A phenylalanine on an exposed strand gives this site its character: its greasy ring lies among lysines, close to a helix that carries a glutamate. The target is RelE, the toxin of a bacterial toxin-antitoxin pair, and the binder is a nanobody, a single antibody domain that makes contact mainly through three loops, CDR1 to CDR3. Every structure and every outcome described here is computed; none has been measured at the bench.

Target sequence: MSYNVFVVPQFKKELKKLAKKYPSIKDDFTAFIKTIELNPKQGISLGNNCYKVRIAIQSKGKGKRGGARIITHFLVDKATVFLLSIYDKSSKNNLSKQELIELLKDIPD

Starting nanobody: QVQLQESGGGLVQAGGSLRLSCAASGNTSYLFEMGWYRQAPGKEREFVAAINRNGSTIYADSVKGRFTISRDNAKNTVYLQMNSLKPEDTAVYYCASNAGFYWGQGTQVTVSS

Computed backbone of the complex, before any changes:
């Protein structure tokens, strides 16, 4: 069984910025989608059914630890994962609690 | 590698209906999500509707109950049925896929009062 994946507008903007910087991002993201469709709870729990997933940026050459972070939200009753944010580790280390709350507002009802 | 082409836009009176189409070509097996966005003059592009490859749909609140997104997998085509149109629905409508890696050129929808 695969899970439904949707992205929010902020995620799209952030992904576009990374794609300009790293030529491999389209392929890296495509590979990630295949994994999240099968395992919506991957990564480190942030509370509020949110997770932080590390993905490698192949063109950056730093493995998962030096790659990007994707913030997800899993709706159990809808078998659906929303991708809320993506950022480069070099640009941001951690997401604050207030930032997480703000991201959740982008999820359609 | 993927090309998106919208069609079906035009001029319609308030209360009327239009059906937009978005045909995808190229390496379409990689598409996990297709959707519609719109941009009115002087405004930010906003989300309208999306359909996942599993058939699940989501809608912006402003269009729920009036717009229906659907797809024909055999034709790699996504449709937006727009009913009960209002002047505030006037915009260029864009088809997009895979989190905005692929965009169409847009089709104008104008709703006159």
């Amino acid at each position: 069984m695969s899970y439904n994946v949707f992205v929010v507008p902020q995620f799209k903007k952030e992904l576009k910025k990374l794609a300009k910087k790293y030529p491999s991002i389209k392929d890296d993201f495509t590979a990630f989608i295949k994994t999240i469709e099968l395992n919506p709870k991957q990564g480190i729990s942030l509370g509020n059914n949110c997770y932080k997933v590390r993905i490698a940026i192949q063109s950056k050459g730093k493995g998962k630890r030096g790659g990007a972070r994707i913030i997800t939200h899993f709706l159990v009753d809808k078998a659906t994962v929303f991708l809320l944010s993506i950022y480069d580790k070099s640009s941001k280390n951690n997401l604050s609690k207030q930032e997480l709350i703000e991201l959740l507002k982008d999820i359609p009802d | 590698q993927v090309q998106l082409q919208e069609s079906g836009g035009g001029l319609v009176q308030a209360g009327g209906s239009l059906r937009l189409s978005c045909a995808a070509s190229g390496n379409t097996s990689y598409l996990f999500e297709m959707g519609w966005y719109r941009q009115a003059p002087g405004k930010e592009r906003e989300f309208v509707a999306a359909i996942n490859r599993n058939g699940s749909t989501i809608y912006a609140d402003s269009v729920k109950g009036r717009f229906t997104i659907s797809r024909d997998n055999a034709k790699n085509t996504v449709y937006l049925q727009m009913n009960s149109l209002k002047p505030e629905d006037t915009a260029v409508y864009y088809c997009a896929s895979n989190a905005g890696f692929y965009w169409g050129q847009g089709t104008q929808v104008t709703v006159s009062s």

Numbers run sequentially along each chain as shown. The phenylalanine is target Phe6, flanked by Asn4, Val5 and Val7. Beside this strand lies a helix with target Lys26, Phe29, Thr30, Ile33 and Glu37, and another helix adds Lys12 and Leu15. In the starting model, binder Phe32 in CDR1 packs on target Val5, Phe29 and Ile33. CDR2 covers Phe6, and its Arg53 forms a salt bridge with target Glu37. CDR3 places Ala99 on target Val7 and Phe29, and Phe101 on Leu15, Lys26 and Phe29. Each design below is compared with the parent, the best design so far.

What happens when CDR2 gets a slightly larger, more polar side chain over the target's phenylalanine, alanine 50 to threonine? The design ranks level with the parent, which stays in place. Binder Ala50 packs on target Phe6, and Thr50 does the same. Threonine is still small, which may be why little changes.

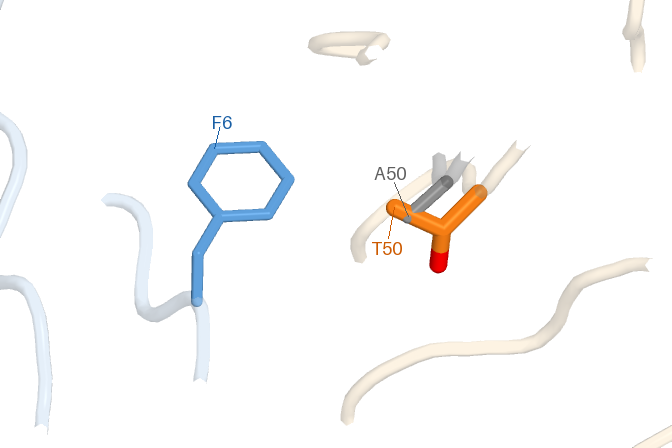
Alanine 50 to threonine near target Phe6, with the old side chain in gray, the new one in orange and the target in blue. Here and below, any dashes link polar atoms that lie close in one sampled model; the discussion ignores those that don't recur across predictions.

What if CDR3 loses a side chain altogether, through asparagine 98 to glycine? This design ranks far better and becomes the parent. Asn98 has no steady contact with the target, whereas the backbone of Gly98 hydrogen-bonds to target Lys12. Binder Phe32 also reaches target Val7, and Glu33 now packs on Phe6, although Ala99 loses Val7 and Phe101 loses Phe29. Glycine's flexibility probably lets the loop settle differently.

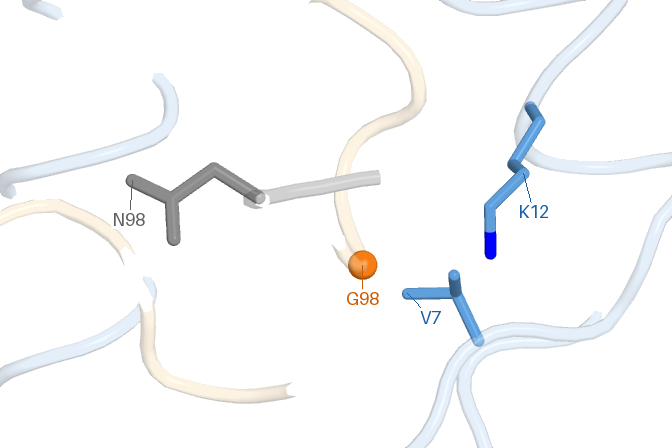
Asparagine 98 to glycine, shown with target Val7 and Lys12.

Can a greasy side chain stand in for an acid in CDR1, with glutamate 33 to valine? The design ranks far worse, and the parent is kept. Glu33 packs on target Phe6, hydrogen-bonds to the backbone of Val7 and forms a salt bridge with Lys12. The model of the valine version is too uncertain to read new contacts from. Valine has neither the charge nor the hydrogen-bonding group, a likely reason for the drop.

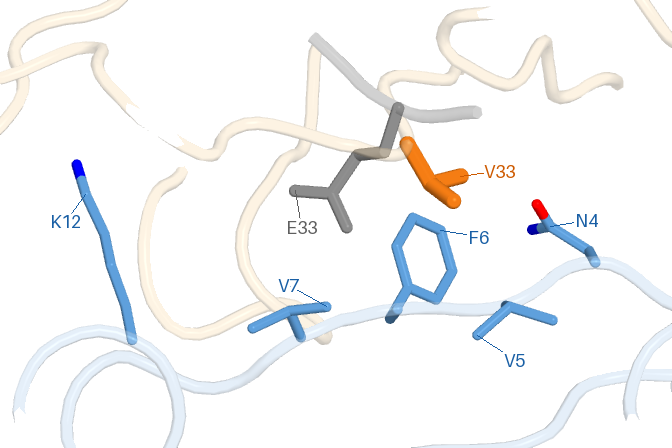
Glutamate 33 to valine, shown with target Asn4, Val5, Phe6, Val7 and Lys12.

How does the site respond to two substitutions at greasy positions, phenylalanine 32 to histidine in CDR1 and isoleucine 58 to proline in CDR2? Together they rank far worse, so neither is carried forward. In the parent, Phe32 packs on target Val5, Val7, Phe29 and Ile33, while Ile58 packs on Phe6, Phe82 and Pro108. No reliable placement emerges for the new side chains. Histidine's polar ring may suit the greasy patch poorly, but the pair cannot be separated.

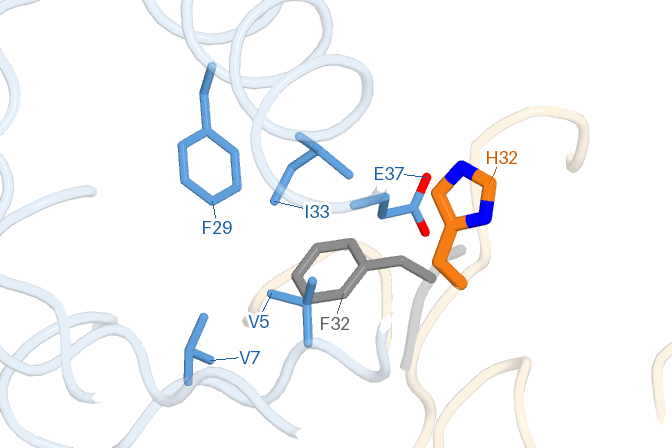
Phenylalanine 32 to histidine, laid onto the parent's pose, with target Val5, Val7, Phe29, Ile33 and Glu37.

What do two smaller side chains do, asparagine 52 to threonine in CDR2 and phenylalanine 101 to leucine in CDR3? This design ranks better, and both substitutions enter the parent. Thr52 still packs on target Asn4 and Phe6, but exchanges a hydrogen bond to the backbone of Val5 for one to Asn4. Leu101 keeps Phe101's packing on Leu15 and Lys26. Binder Ala99 regains target Val7, while Glu33 loses its salt bridge with Lys12. The contacts do not show which substitution matters more.

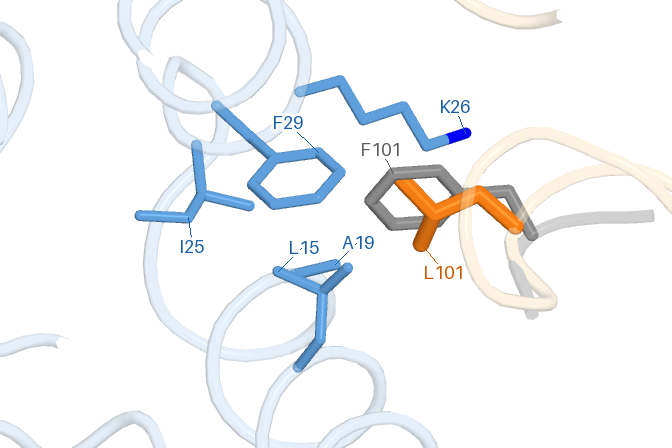
Phenylalanine 101 to leucine, shown with target Leu15, Ala19, Ile25, Lys26 and Phe29.

Does it matter where CDR2 carries its positive charge? Arginine 53 to serine and asparagine 54 to arginine, made together, test this. The design ranks worse, and the parent remains. Arg53 has a salt bridge with target Glu37, and Ser53 has no steady contact. Arg54 keeps Asn54's hydrogen bonds to Ser2 and its backbone, and adds packing on Ser2 and Asn4. The salt bridge between binder Glu33 and target Lys12 also returns. Losing the charge pair at Glu37 plausibly outweighs these gains.

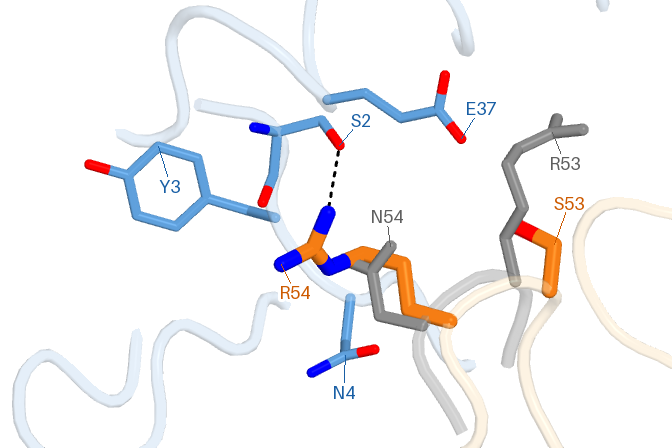
Asparagine 54 to arginine and arginine 53 to serine, shown with target Ser2, Tyr3, Asn4 and Glu37.

And if the charge at 53 is kept, in arginine 53 to lysine, while threonine 52 becomes proline? The pair ranks far worse and is not adopted. Lys53 preserves the salt bridge with target Glu37, so loss of that contact cannot be the explanation. Pro52 still packs on Asn4 but gives up the hydrogen bond there and the packing on Phe6. Proline's side chain cannot hydrogen-bond, which makes it the likelier culprit, though it is not tested alone.

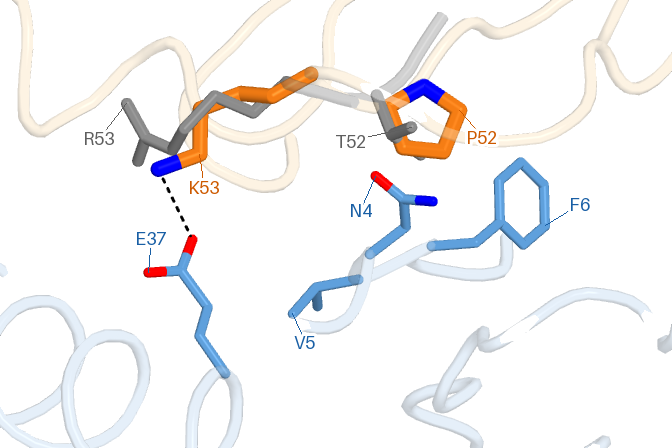
Threonine 52 to proline and arginine 53 to lysine, shown with target Asn4, Val5, Phe6 and Glu37.

What if CDR1 takes on two positive charges, serine 29 to arginine and phenylalanine 32 to arginine? The result ranks far worse, leaving the parent unchanged. Before the change, Ser29 packs on target Thr30, and Phe32 on Val5, Val7, Phe29 and Ile33. The new arginines have no dependable modelled position. A charged side chain is probably a poor replacement for Phe32 against such greasy neighbors, though Ser29 changes too.

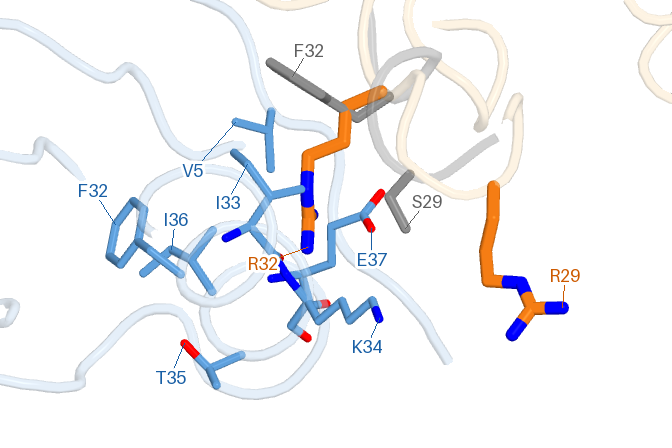
Phenylalanine 32 to arginine and serine 29 to arginine, laid onto the parent's pose, with target Val5, Phe32, Ile33, Lys34, Thr35, Ile36 and Glu37.

Could CDR1 pair with an acid on the target instead, using tyrosine 30 to arginine alongside arginine 53 to histidine in CDR2? The design is expected to hurt binding, ranking far worse than the parent, which is retained. Arg30 does form a salt bridge with target Asp27 and packs on Thr30, but loses Tyr30's contacts with Lys26. His53 loses the salt bridge with Glu37 and gains no steady contact. Histidine is mostly uncharged at neutral pH, so that lost pairing may contribute.

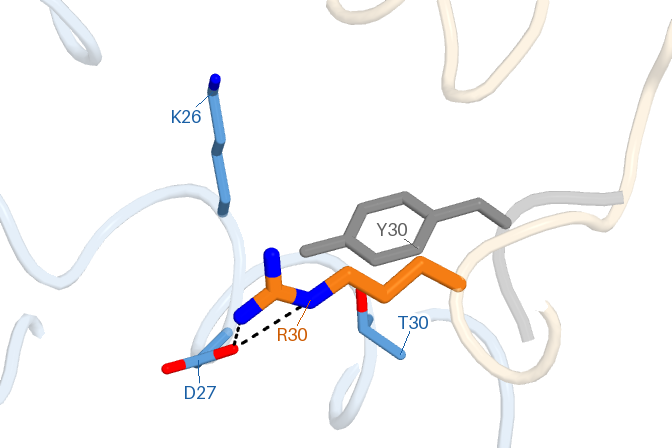
Tyrosine 30 to arginine, shown with target Lys26, Asp27 and Thr30.

How much room and how much grease does the interface need? Isoleucine 58 to asparagine and alanine 99 to valine probe both. Together they rank far worse, and the parent holds. Ile58 packs on target Phe6, Phe82 and Pro108; Ala99 packs on Val7 and Phe29. The variant's model leaves both new contact sets unclear. Asparagine is polar where the target is greasy, and valine is bulkier than alanine, so either could be at fault.

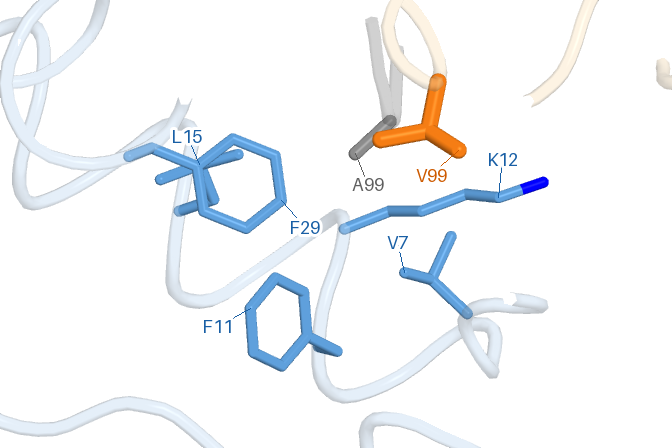
Alanine 99 to valine, shown with target Val7, Phe11, Lys12, Leu15 and Phe29.

What follows from alanine 50 to valine in CDR2 with alanine 99 to glutamine in CDR3? This design ranks far worse, and neither substitution is kept. Ala50 packs on target Phe6, and Ala99 on Val7 and Phe29; the replacements cannot be placed with any certainty. Threonine, close to valine in size, ranks level at position 50 in an earlier parent. That points tentatively toward the longer, polar glutamine at 99.

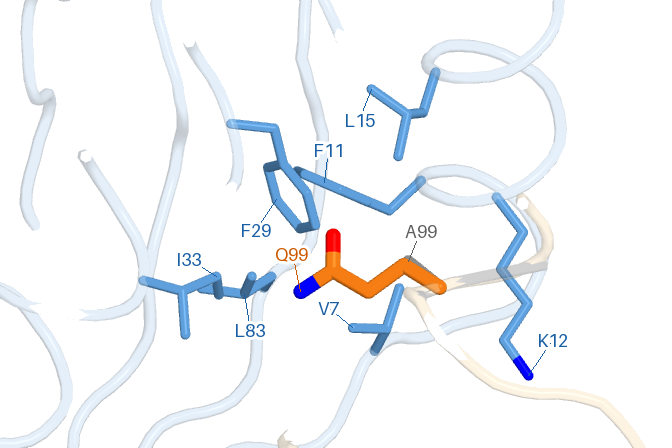
Alanine 99 to glutamine, laid onto the parent's pose, with target Val7, Phe11, Lys12, Leu15, Phe29, Ile33 and Leu83.

Can a large ring at one CDR2 position accompany a trimmed side chain at another, in serine 56 to phenylalanine with isoleucine 58 to valine? The design ranks about even with the parent, which is not replaced. Ser56 packs on target Asn4 and Phe6, whereas Phe56 turns to Lys78 and Phe82. Val58 keeps Ile58's packing on Phe6 and Pro108 but loses Phe82. Gains and losses may roughly cancel, since valine remains greasy.

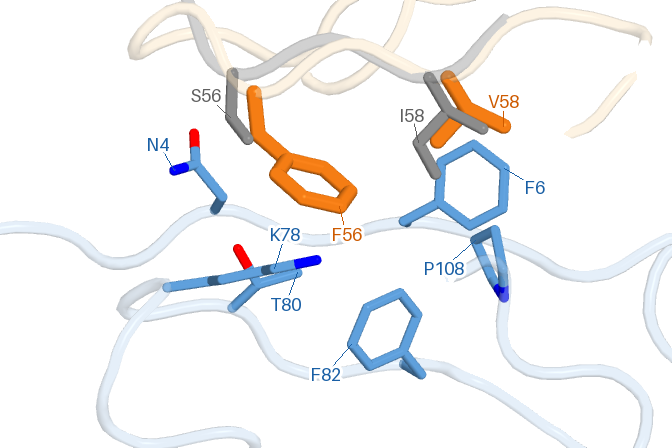
Serine 56 to phenylalanine and isoleucine 58 to valine, shown with target Asn4, Phe6, Lys78, Thr80, Phe82 and Pro108.

What does CDR2 gain or lose with alanine 50 to threonine and serine 56 to glycine? The pair is expected to help: it ranks better, and both substitutions join the parent. Thr50 keeps the packing on target Phe6. Gly56 gives up Ser56's packing on Asn4 and Phe6, but its backbone hydrogen-bonds to Asn4. Binder Asn54 shifts from hydrogen bonds with Ser2 to packing on Ser2 and a hydrogen bond to the backbone of Tyr3. Glycine's small size may permit this rearrangement, but the two effects are not separated.

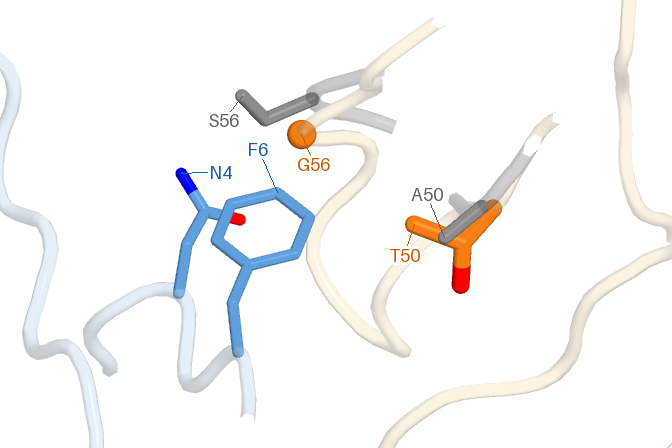
Serine 56 to glycine and alanine 50 to threonine, shown with target Asn4 and Phe6.

What do phenylalanine 32 to tyrosine, a ring with an added hydroxyl, and leucine 101 to lysine do together? They rank far worse, so the parent stands. Phe32 packs on target Val5, Val7, Phe29 and Ile33, and Leu101 on Leu15 and Lys26. Neither replacement has a trustworthy modelled contact. Lysine would bring a positive charge toward target Lys26, a plausible problem, while the hydroxyl may also be unwelcome.

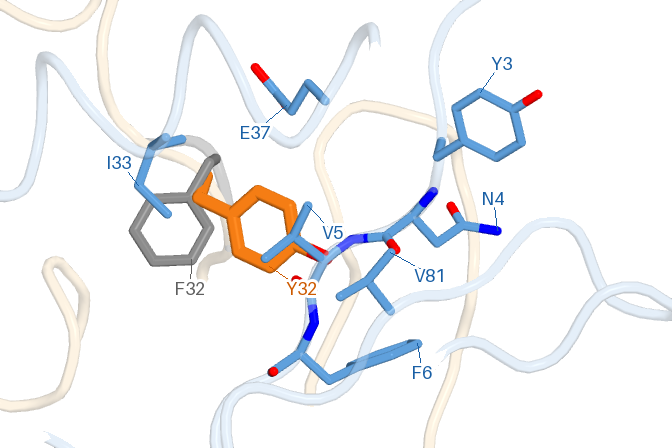
Phenylalanine 32 to tyrosine, laid onto the parent's pose, with target Tyr3, Asn4, Val5, Phe6, Ile33, Glu37 and Val81.

What if CDR1 changes both aromatic rings, with tyrosine 30 to serine and phenylalanine 32 to lysine? The design ranks far worse and is set aside. Tyr30 packs on target Lys26 and Thr30, and Phe32 covers Val5, Val7, Phe29 and Ile33. The new contacts cannot be read with confidence. A charged lysine is probably ill suited to Phe32's greasy surroundings, but this design alone cannot rule out a part for Ser30.

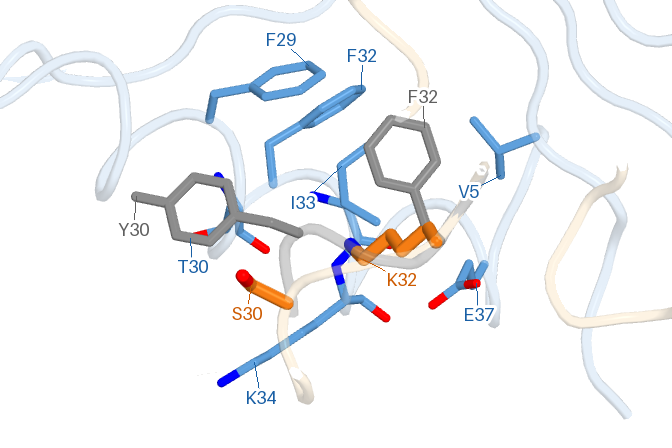
Phenylalanine 32 to lysine and tyrosine 30 to serine, laid onto the parent's pose, with target Val5, Phe29, Thr30, Phe32, Ile33, Lys34 and Glu37.

Will CDR2 accept arginine 53 to tyrosine beside asparagine 54 to glutamine? The pair ranks worse, and the parent keeps its place. Tyr53 makes no steady contact, so Arg53's salt bridge with target Glu37 is gone. Gln54 hydrogen-bonds to Ser2 and packs on Ser2, Tyr3 and Asn4, but loses Asn54's hydrogen bond to the backbone of Tyr3. The missing positive charge at 53 is a reasonable explanation.

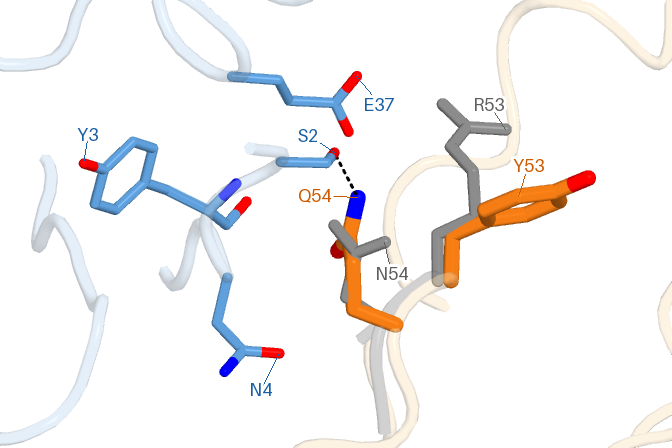
Asparagine 54 to glutamine and arginine 53 to tyrosine, shown with target Ser2, Tyr3, Asn4 and Glu37.

What does tyrosine 30 to serine do by itself? It ranks about level with the parent, which is left unchanged. Tyr30 packs on target Lys26 and Thr30; Ser30 has only a marginal contact with Thr30, and neighboring Ser29 loses its own packing there. The ring's contacts therefore seem to add little. This also makes phenylalanine 32 to lysine the likelier cause of the large drop when the two are combined.

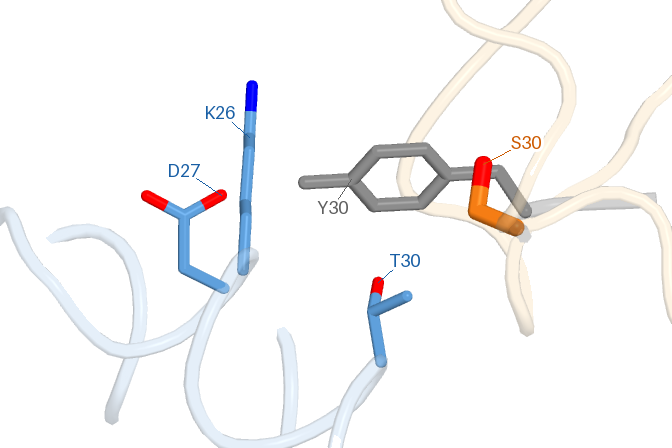
Tyrosine 30 to serine, shown with target Lys26, Asp27 and Thr30.

The overall best is thus the parent formed by alanine 50 to threonine and serine 56 to glycine, which also carries asparagine 98 to glycine, asparagine 52 to threonine and phenylalanine 101 to leucine. It ranks far better than the starting nanobody.

Final nanobody: QVQLQESGGGLVQAGGSLRLSCAASGNTSYLFEMGWYRQAPGKEREFVATITRNGGTIYADSVKGRFTISRDNAKNTVYLQMNSLKPEDTAVYYCASGAGLYWGQGTQVTVSS

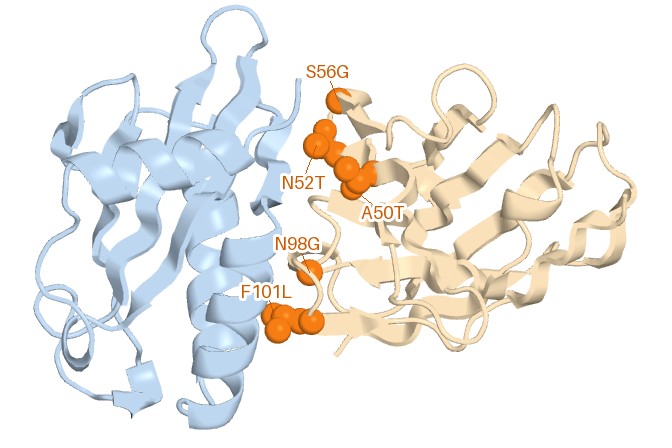
The whole final complex, with the target in pale blue, the binder in pale orange and the side chains that differ from the start as orange spheres.

For this target, the predictions favor a greasy core with a few well-placed polar contacts. At binder position 32, they favor phenylalanine against target Val5, Val7, Phe29 and Ile33; histidine, arginine, tyrosine and lysine all accompany large drops, though always with a second substitution. Position 58 appears to want a greasy, branched side chain: isoleucine serves, valine is tolerated in a pair, and the pairs with proline or asparagine fall sharply. Position 99 seems to need something as small as alanine, while 101 accepts leucine and probably not lysine near target Lys26.

Around that core, Glu33 is worth keeping, since valine alone costs a great deal; its salt bridge with target Lys12 comes and goes, however, without tracking rank. A positive charge at 53 to meet target Glu37 is favored, as every pair that removes it ranks worse, but the lysine pair shows that charge is not sufficient. Threonine suits 52, where proline is best avoided. Glycine at 98 has the clearest support, from a large gain on its own; glycine at 56 is promising but arrives with threonine 50, which is neutral alone in the starting design. Position 30 looks free to vary between tyrosine and serine.